# Side-chain changes at the interface of a nanobody and an Htaa domain-containing protein

The target was an Htaa domain-containing protein from Actinomycetes, and the sequence used may represent a single domain of it. The site consisted mostly of loops, with contributions from helices and strands. Nothing was tested at the bench: all structures and effects on binding were computed.

Target sequence: MSATEPLLGLRWGIKATFLTYIARMPDGQGSVSGGAQPAENDEFVFEPDPSAAVPEGVDGFWAFRGDVRFQGHFGLLYVRIADPHVVLRGTEAELNVVEPFESETKPRIPLVRFTPRPGAAPPGLQTWEAADVRLLAEGAGLFNNVYSVGEPFEPLSITLPATSQTG

Starting nanobody (VHH) sequence: QVQLVESGGGLVQAGGSLRLSCAASGFTVNNYTTGWYRQAPGKQRELVAAITPRGMTEYADFVKGRFTISRGNAKNTVYLQMNSLSVEDTAVYYCATLLFSKDTEIQRTYWGQGTQVTVSS

Here is the predicted structure of the unmutated complex.
């Protein structure tokens, strides 16, 4: 029996049907780096990023590091989910990611929305969970418009030390 | 019916310029990722440039700032402006679009017929 500590950060499968599609494609490829790592059940864990600046006017903020990439179709299919930040306003959270392509402004792209709820956590940890994760309009183009606005994405969870920095 | 038709190829002297066009029909081209590829004789087809639904662009390393991919919203057309051409750019140039069909739930790459670019020294 392994007595492993739970991984801190954002645990998320992103979109299971997309991952299955990549896995079955003849030239499909994926990579995980930069503070992200694969986990059980085809999920990824993005580690906490304490260095990120907290945006103004938010009720909560969680920042993560890591770079998950998928490609195929002779380079025409490229999806990058990198350095997700979660911004809470009221009860609704927005997860946004780094622009996949180089640009002078390097904007962040809103990807999904959800309502986080407290989850069960081991002693000394705090967990937030979301079962109903929905694609935002700004994120649809990142998936070549395969998914409509409001499309359900995979559930996610956030695990942090119990002295969370939630504002 | 989905179609992609390339035009604008031809013979040009080294240092010269050409603008390739990829006219799309049967779908709205700006909703999907479109790329320009090229294939020289005896070589494999290679990506030259791509433009995403959000209008973000990517270029192969060999482009070195000489080419620009763009799109015309009113004409359902994707362009490749090629400047400072050299003999090594001689190839058949193809456009390709990655389409999604809700009816089949499949993404497929659709190719044009290609247009020849020949750069003379």
């Amino acid at each position: 029996m392994s007595a492993t500590e739970p991984l801190l950060g954002l645990r998320w499968g992103i979109k299971a049907t997309f991952l299955t599609y990549i896995a079955r494609m003849p030239d499909g490829q994926g990579s995980v780096s930069g503070g992200a790592q694969p986990a059980e059940n085809d999920e990824f864990v993005f580690e906490p990023d304490p260095s990120a600046a907290v945006p103004e006017g938010v009720d909560g903020f969680w920042a993560f590091r890591g770079d998950v990439r998928f490609q195929g179709h002779f380079g025409l299919l490229y999806v990058r989910i990198a350095d997700p930040h979660v911004v809470l306003r009221g009860t609704e959270a927005e997860l946004n990611v780094v622009e996949p392509f180089e640009s002078e402004t390097k904007p962040r792209i809103p990807l999904v929305r959800f309502t986080p709820r407290p989850g069960a956590a081991p002693p000394g940890l705090q967990t937030w969970e979301a079962a109903d994760v929905r694609l935002l309009a700004e994120g649809a183009g990142l998936f070549n418009n395969v998914y409509s606005v409001g499309e359900p994405f995979e559930p996610l969870s956030i695990t942090l030390p119990a002295t969370s920095q939630t504002g | 019916q989905v179609q992609l038709v390339e035009s604008g190829g031809g013979l040009v002297q080294a240092g010269g310029s050409l603008r390739l066009s990829c006219a799309a029909s049967g779908f709205t081209v700006n909703n999907y990722t479109t790329g320009w590829y090229r294939q020289a004789p005896g070589k494999q087809r290679e990506l030259v440039a791509a433009i995403t639904p959000r209008g973000m662009t990517e270029y192969a390393d060999f482009v070195k700032g000489r080419f620009t991919i763009s799109r015309g919203n009113a004409k359902n057309t994707v362009y490749l402006q090629m400047n400072s051409l050299s003999v090594e750019d001689t190839a058949v140039y193809y456009c390709a679009t990655l389409l999604f069909s809700k009816d089949t739930e499949i993404q497929r790459t659709y190719w044009g017929q290609g247009t020849q670019v020949t750069v003379s020294s």

Residues were numbered sequentially along each chain, without an antibody numbering scheme. Each candidate was made from, and compared with, the best design up to that point, called the template. All changes were in the binder.

## CDR3 beside target His73 and Asn144

Changing Thr109 to Tyr greatly decreased predicted affinity. In the starting design, this CDR3 threonine formed a hydrogen bond with target His73. The candidate could not be placed reliably on the target, so its contacts were unknown. A phenol ring may have been too large for the space, with its hydroxyl too far out to replace that of threonine.

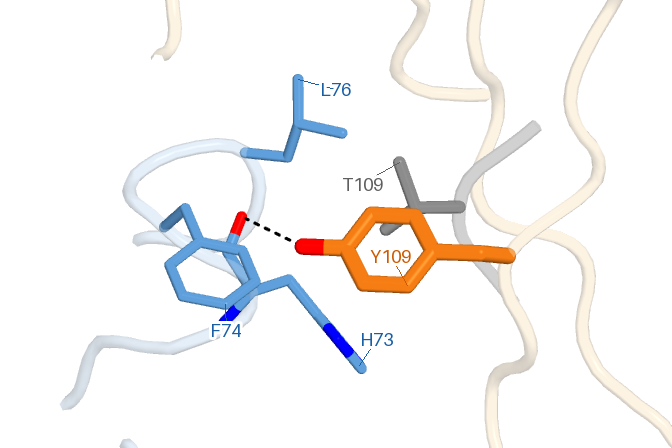
Binder Thr109 to Tyr, with the old side chain in gray, the new one in orange, and target His73, Phe74 and Leu76 in blue. These views use one predicted model apiece and draw its polar contacts as dashes; the text counts only contacts that most of the models share.

The candidate carrying Gln107 to Trp was predicted to bind much more weakly. The CDR3 glutamine had hydrogen-bonded to target Asn144, rested against Val146 and made a backbone hydrogen bond to Tyr21. No dependable complex emerged with tryptophan, whose rigid indole probably could not reproduce the fit or hydrogen bonding of a slender amide.

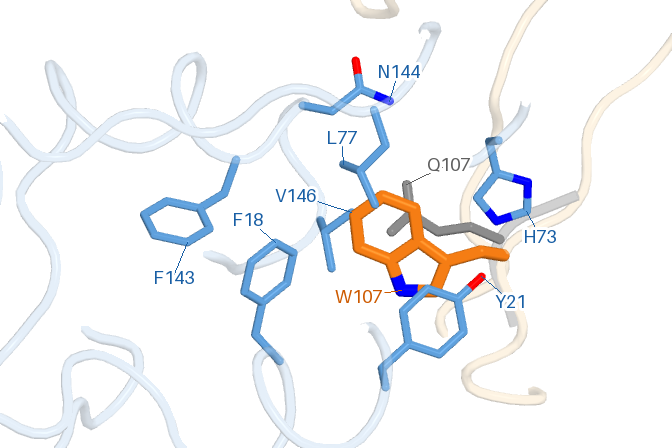
Binder Gln107 to Trp among target residues including Tyr21, His73, Asn144 and Val146.

## CDR2 beside target Gly141

With Arg54 to Ala in CDR2, predicted affinity decreased. Arginine had formed a salt bridge with target Glu99 and lain against the target's helical residues Gly141 and Leu142. Alanine made no persistent contact, and new packing of binder Met56 against target Pro100 and Ile109 evidently did not compensate. The change removed charge and bulk together, so it did not show which mattered.

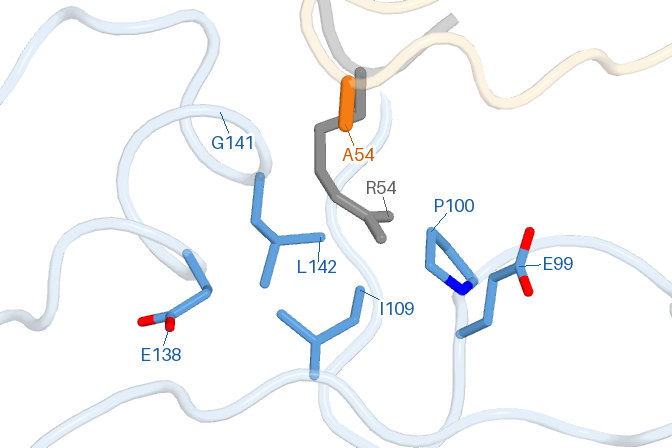
Binder Arg54 to Ala near target Glu99, Pro100, Ile109, Glu138, Gly141 and Leu142.

With Arg54 to Leu, the nanobody was predicted to bind more tightly. Leucine gave up the salt bridge but packed against target Glu138 and Gly141, while binder Met56 gained contact with target Pro100. Taken with the alanine result, this suggested that the charge was dispensable as long as enough nonpolar side chain covered the helix. This candidate became the template.

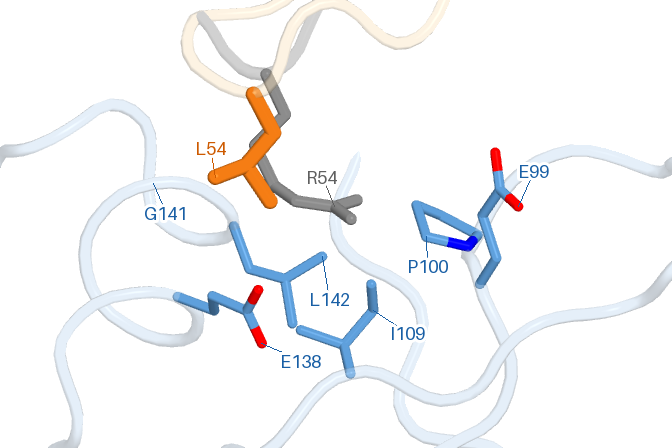
Binder Arg54 to Leu near target Glu99, Pro100, Ile109, Glu138, Gly141 and Leu142.

## The loops facing target Tyr21, Leu76 and Asn144

Changing Arg108 to Gly caused a large decrease in predicted affinity. The CDR3 arginine had only grazed target His73, so lost contact did not explain the result, and the candidate had no reliably modelled binding position. Glycine may have loosened the backbone between binder Gln107 and Thr109, both of which hydrogen-bonded to the target.

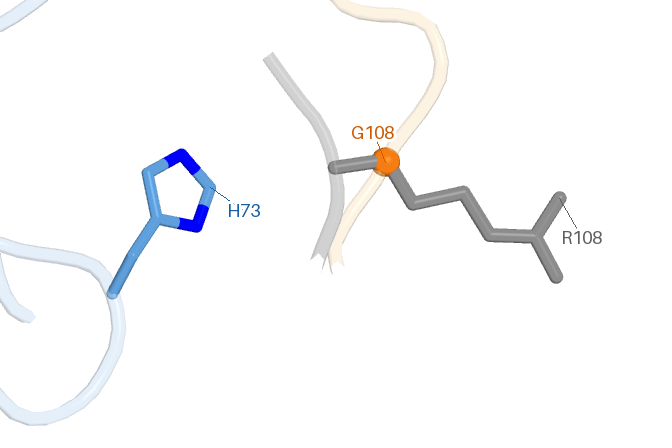
Binder Arg108 to Gly beside target His73.

A candidate combining Thr33 to Ala in CDR1 with Thr97 to Phe in CDR3 was predicted to bind far more weakly. Ala33 kept the packing against target Leu76 and the backbone hydrogen bond to Asn144, but lacked the hydroxyl that had also bonded to Asn144. Position 97 remained in marginal contact with target Leu76. Elsewhere, binder Gln107 stopped packing against target Tyr21 and binder Thr109 lost its bond to target His73, although binder Leu54 and Met56 gained contact with target Ile109. The missing hydroxyl and a disturbed CDR3 were both plausible causes, and the two changes were not tested separately.

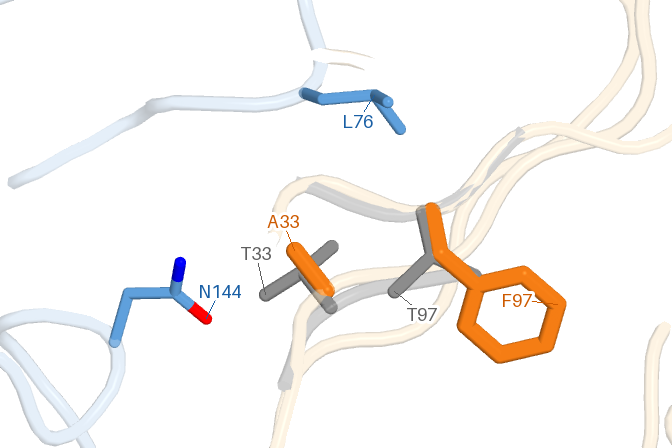
Binder Thr33 to Ala and Thr97 to Phe, with target Leu76 and Asn144.

Changing Ile106 to Met left predicted affinity essentially unchanged. Both side chains only brushed target Tyr21, and the neighbouring binder Gln107 lost its packing against that ring with no evident net cost. This peripheral CDR3 position appeared to accept either hydrophobic residue. The template kept isoleucine.

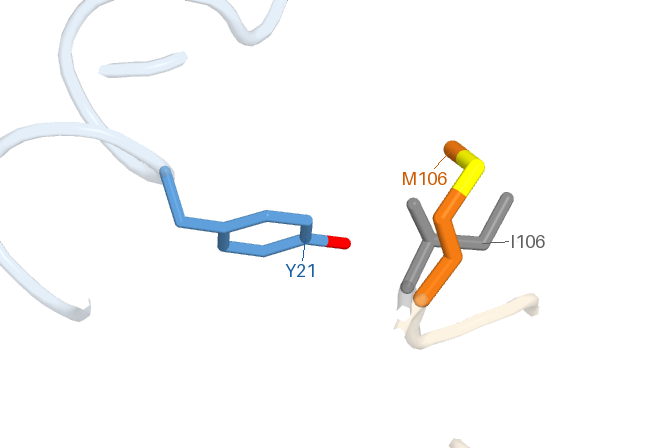
Binder Ile106 to Met beside target Tyr21.

Predicted affinity decreased when Gln107 was changed to Met. In the template, glutamine made backbone hydrogen bonds to target Tyr21 and His73, packed against Tyr21 and Val146, and bonded to Asn144 through its side chain. Methionine kept that packing and extended it to target His73 and Leu77, but lost the hydrogen bonds to His73 and Asn144. Broader nonpolar contact apparently did not make up for these directional interactions.

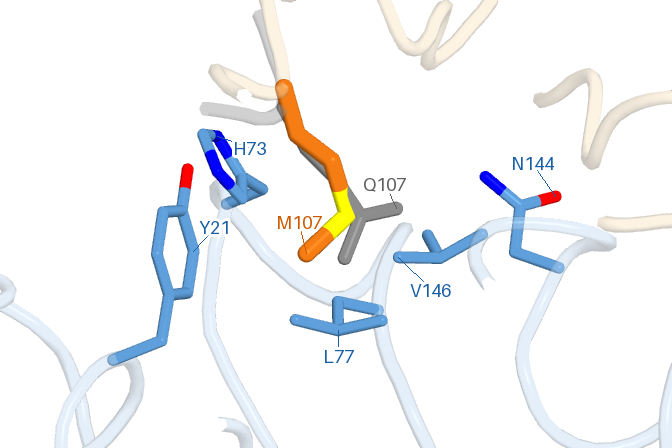
Binder Gln107 to Met among target Tyr21, His73, Leu77, Asn144 and Val146.

Together, Tyr32 to Thr and Gln107 to Leu sharply decreased predicted affinity. Tyr32, in CDR1, had made only slight contact with target Asn144, whereas Gln107 had hydrogen-bonded to it, which a leucine side chain cannot do. That loss was a plausible contributor, but the candidate's placement was uncertain and an effect of the CDR1 change could not be excluded.

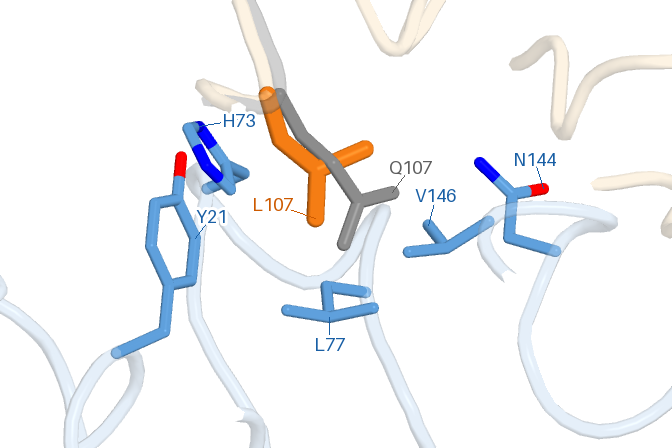
Binder Gln107 to Leu among target Tyr21, His73, Leu77, Asn144 and Val146.

Pairing Tyr32 to Leu with Gly35 to Phe gave a candidate predicted to bind much more weakly. These CDR1 residues had only skimmed target Asn144 and Leu76, respectively, and no trustworthy complex was obtained, so contacts offered little explanation. A phenyl ring where there had been no side chain may have crowded the target loop around Leu76, or removing the tyrosine may have altered the shape of CDR1.

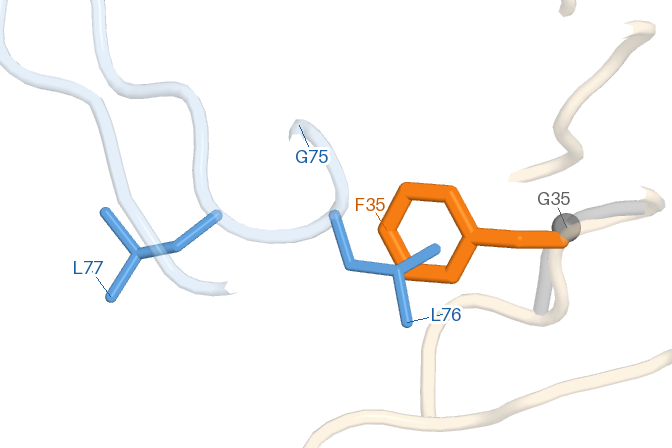
Binder Gly35 to Phe, laid onto the template's pose, with target Gly75, Leu76 and Leu77.

Changing Ala96 to Leu at the base of CDR3 decreased predicted affinity. Leucine packed against target Leu76, which alanine had scarcely reached. However, binder Tyr37 lost its own packing against Leu76, and binder Thr109 exchanged its hydrogen bond to target His73 for contact with target Phe74. The larger side chain seemed to gain its contact by displacing more useful ones.

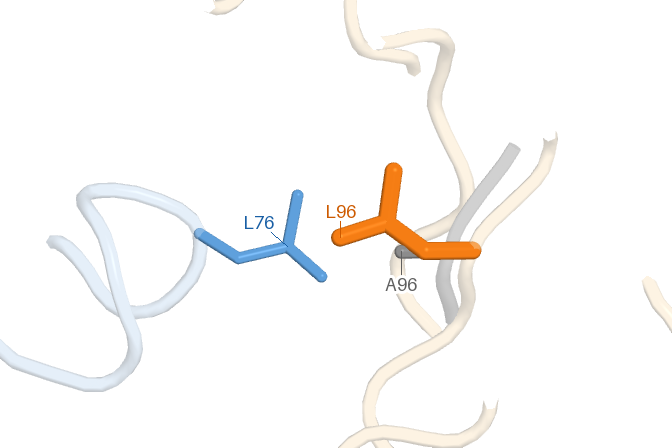
Binder Ala96 to Leu beside target Leu76.

When Tyr32 to Arg was combined with Pro53 to Leu, predicted affinity decreased steeply. The CDR2 proline had sat against target Asn144, which Tyr32 touched only lightly. The candidate had no well-defined position on the target. Losing the proline ring may have relaxed CDR2, and arginine placed a new charge nearby, but their contributions could not be separated.

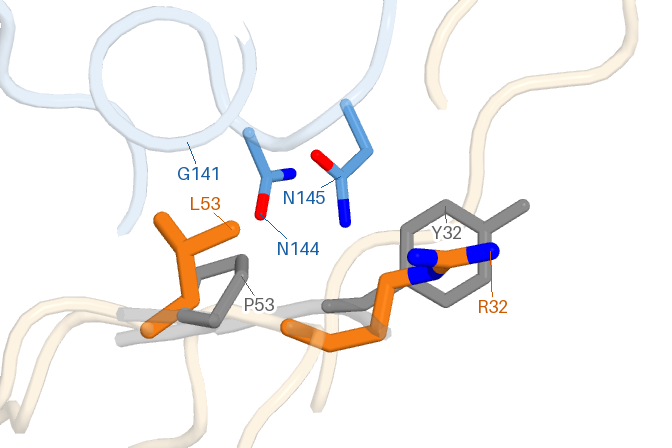
Binder Pro53 to Leu and Tyr32 to Arg, with target Gly141, Asn144 and Asn145.

The Gln107 to Phe candidate was predicted to bind far more weakly. Its contacts could not be modelled with confidence, but a phenyl ring has no means of replacing the amide's hydrogen bond to target Asn144. As single changes, both aromatic residues fared worse here than flexible methionine, suggesting that this site was selective for shape as well as polarity.

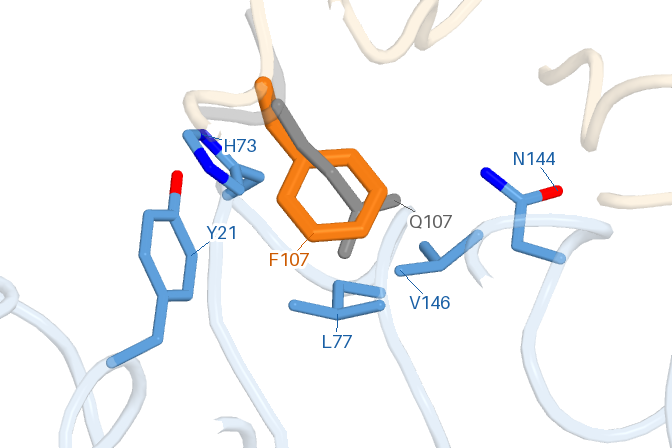
Binder Gln107 to Phe among target Tyr21, His73, Leu77, Asn144 and Val146.

## The nonpolar surfaces at target Phe101 and Leu77

Changing Glu58 to Asn in CDR2 increased predicted affinity. Both residues lay against target Phe101, so the contacts did not account for the difference. A shorter, neutral amide may have been easier to accommodate than a carboxylate beside an aromatic ring, particularly on a target loop that also carried the acidic Glu99. Asn58 joined Leu54 in the template.

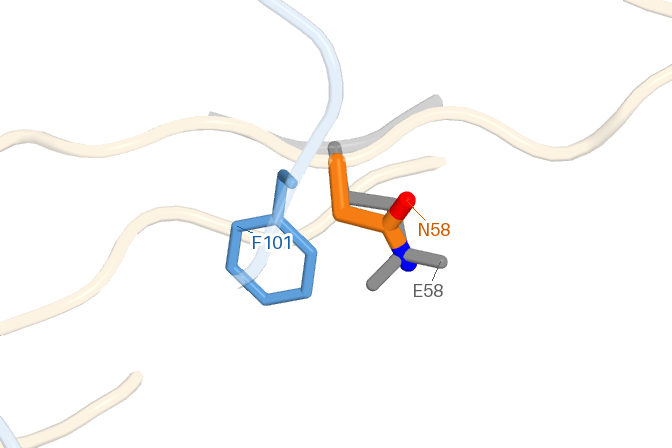
Binder Glu58 to Asn beside target Phe101.

Changing Leu98 to Glu in CDR3 greatly decreased predicted affinity. Leucine had nestled against target His73, Leu76 and Leu77 while making a backbone hydrogen bond to Asn144. No reliable binding arrangement was found with glutamate. A likely reason was the cost of stripping water from a charged group to bury it against a largely hydrophobic patch.

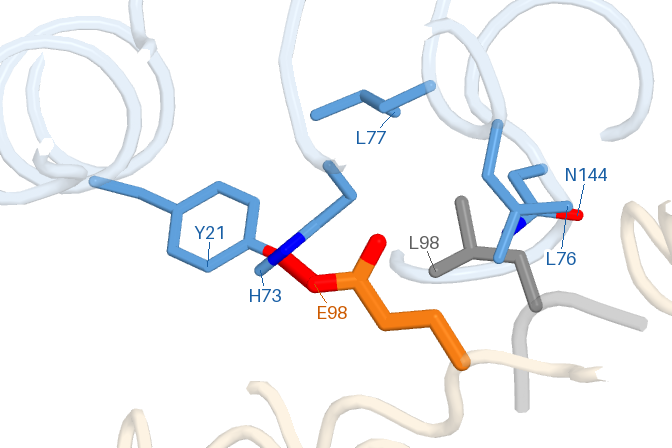
Binder Leu98 to Glu among target Tyr21, His73, Leu76, Leu77 and Asn144.

The candidate with Thr52 to Ile in CDR2 and Arg108 to Thr in CDR3 was predicted to bind more tightly. Position 52 still packed against target Phe101, and position 108 still made only glancing contact with target His73, so no new partner explained the gain. Isoleucine may have offered the ring a better nonpolar surface, while β-branched threonine may have supported an extended backbone in a way glycine could not. Neither change could be credited alone, and both were carried forward.

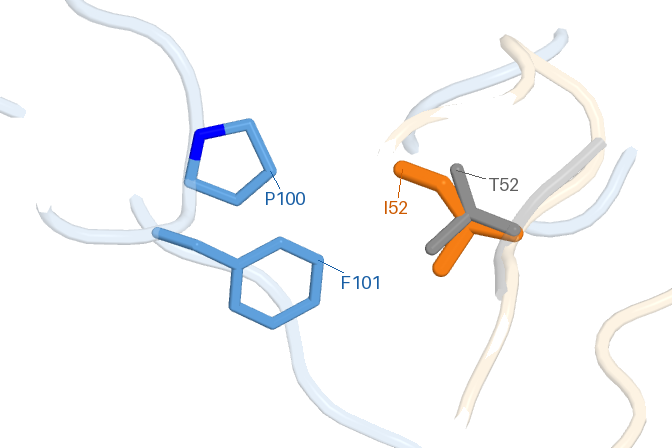
Binder Thr52 to Ile beside target Pro100 and Phe101.

## The whole interface

The best design carried Thr52 to Ile, Arg54 to Leu, Glu58 to Asn and Arg108 to Thr. It was predicted to bind much more tightly than the starting nanobody, and its interface was modelled with confidence.

Best design sequence: QVQLVESGGGLVQAGGSLRLSCAASGFTVNNYTTGWYRQAPGKQRELVAAIIPLGMTNYADFVKGRFTISRGNAKNTVYLQMNSLSVEDTAVYYCATLLFSKDTEIQTTYWGQGTQVTVSS

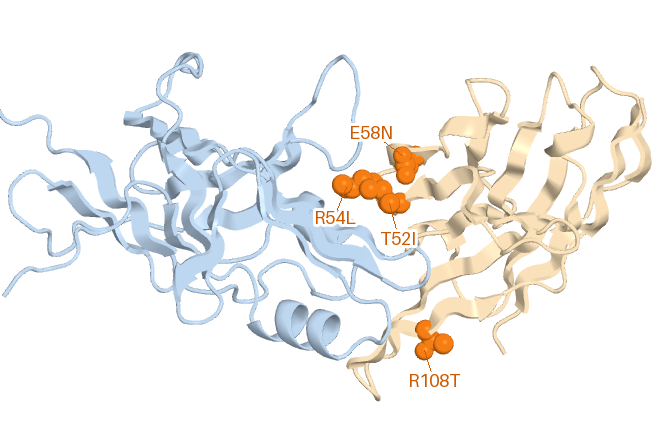
The whole final complex, with the target in pale blue, the binder in pale orange and the side chains that differ from the start as orange spheres.

The predictions favored a binder that combined specific hydrogen bonds with closely fitted nonpolar packing. The polar side chains of binder Thr33 and Gln107 bonded to target Asn144, and binder Thr109 to target His73. Hydrophobic binder Leu98 covered target Leu76 and Leu77. Among positions never varied, the binder's aromatic Tyr37 and Trp111 met target Phe74, binder Phe100 met target Val146, and the backbone of binder Asn31 bonded to target Asn145.

In CDR2, the predictions favored uncharged side chains large enough to reach the target. Binder Leu54 lay along target Glu138, Gly141 and Leu142, while binder Ile52, Asn58 and the unvaried Met56 gathered around target Phe101.

They disfavored a negative charge at binder position 98, alanine at 54, glycine at 108, added bulk at 96 or 109, and nonpolar or aromatic replacements for Gln107. Changes at binder positions 32, 33, 35, 53 and 97 also accompanied large predicted losses, but were tried only in pairs, so the case for keeping each of those residues was less direct.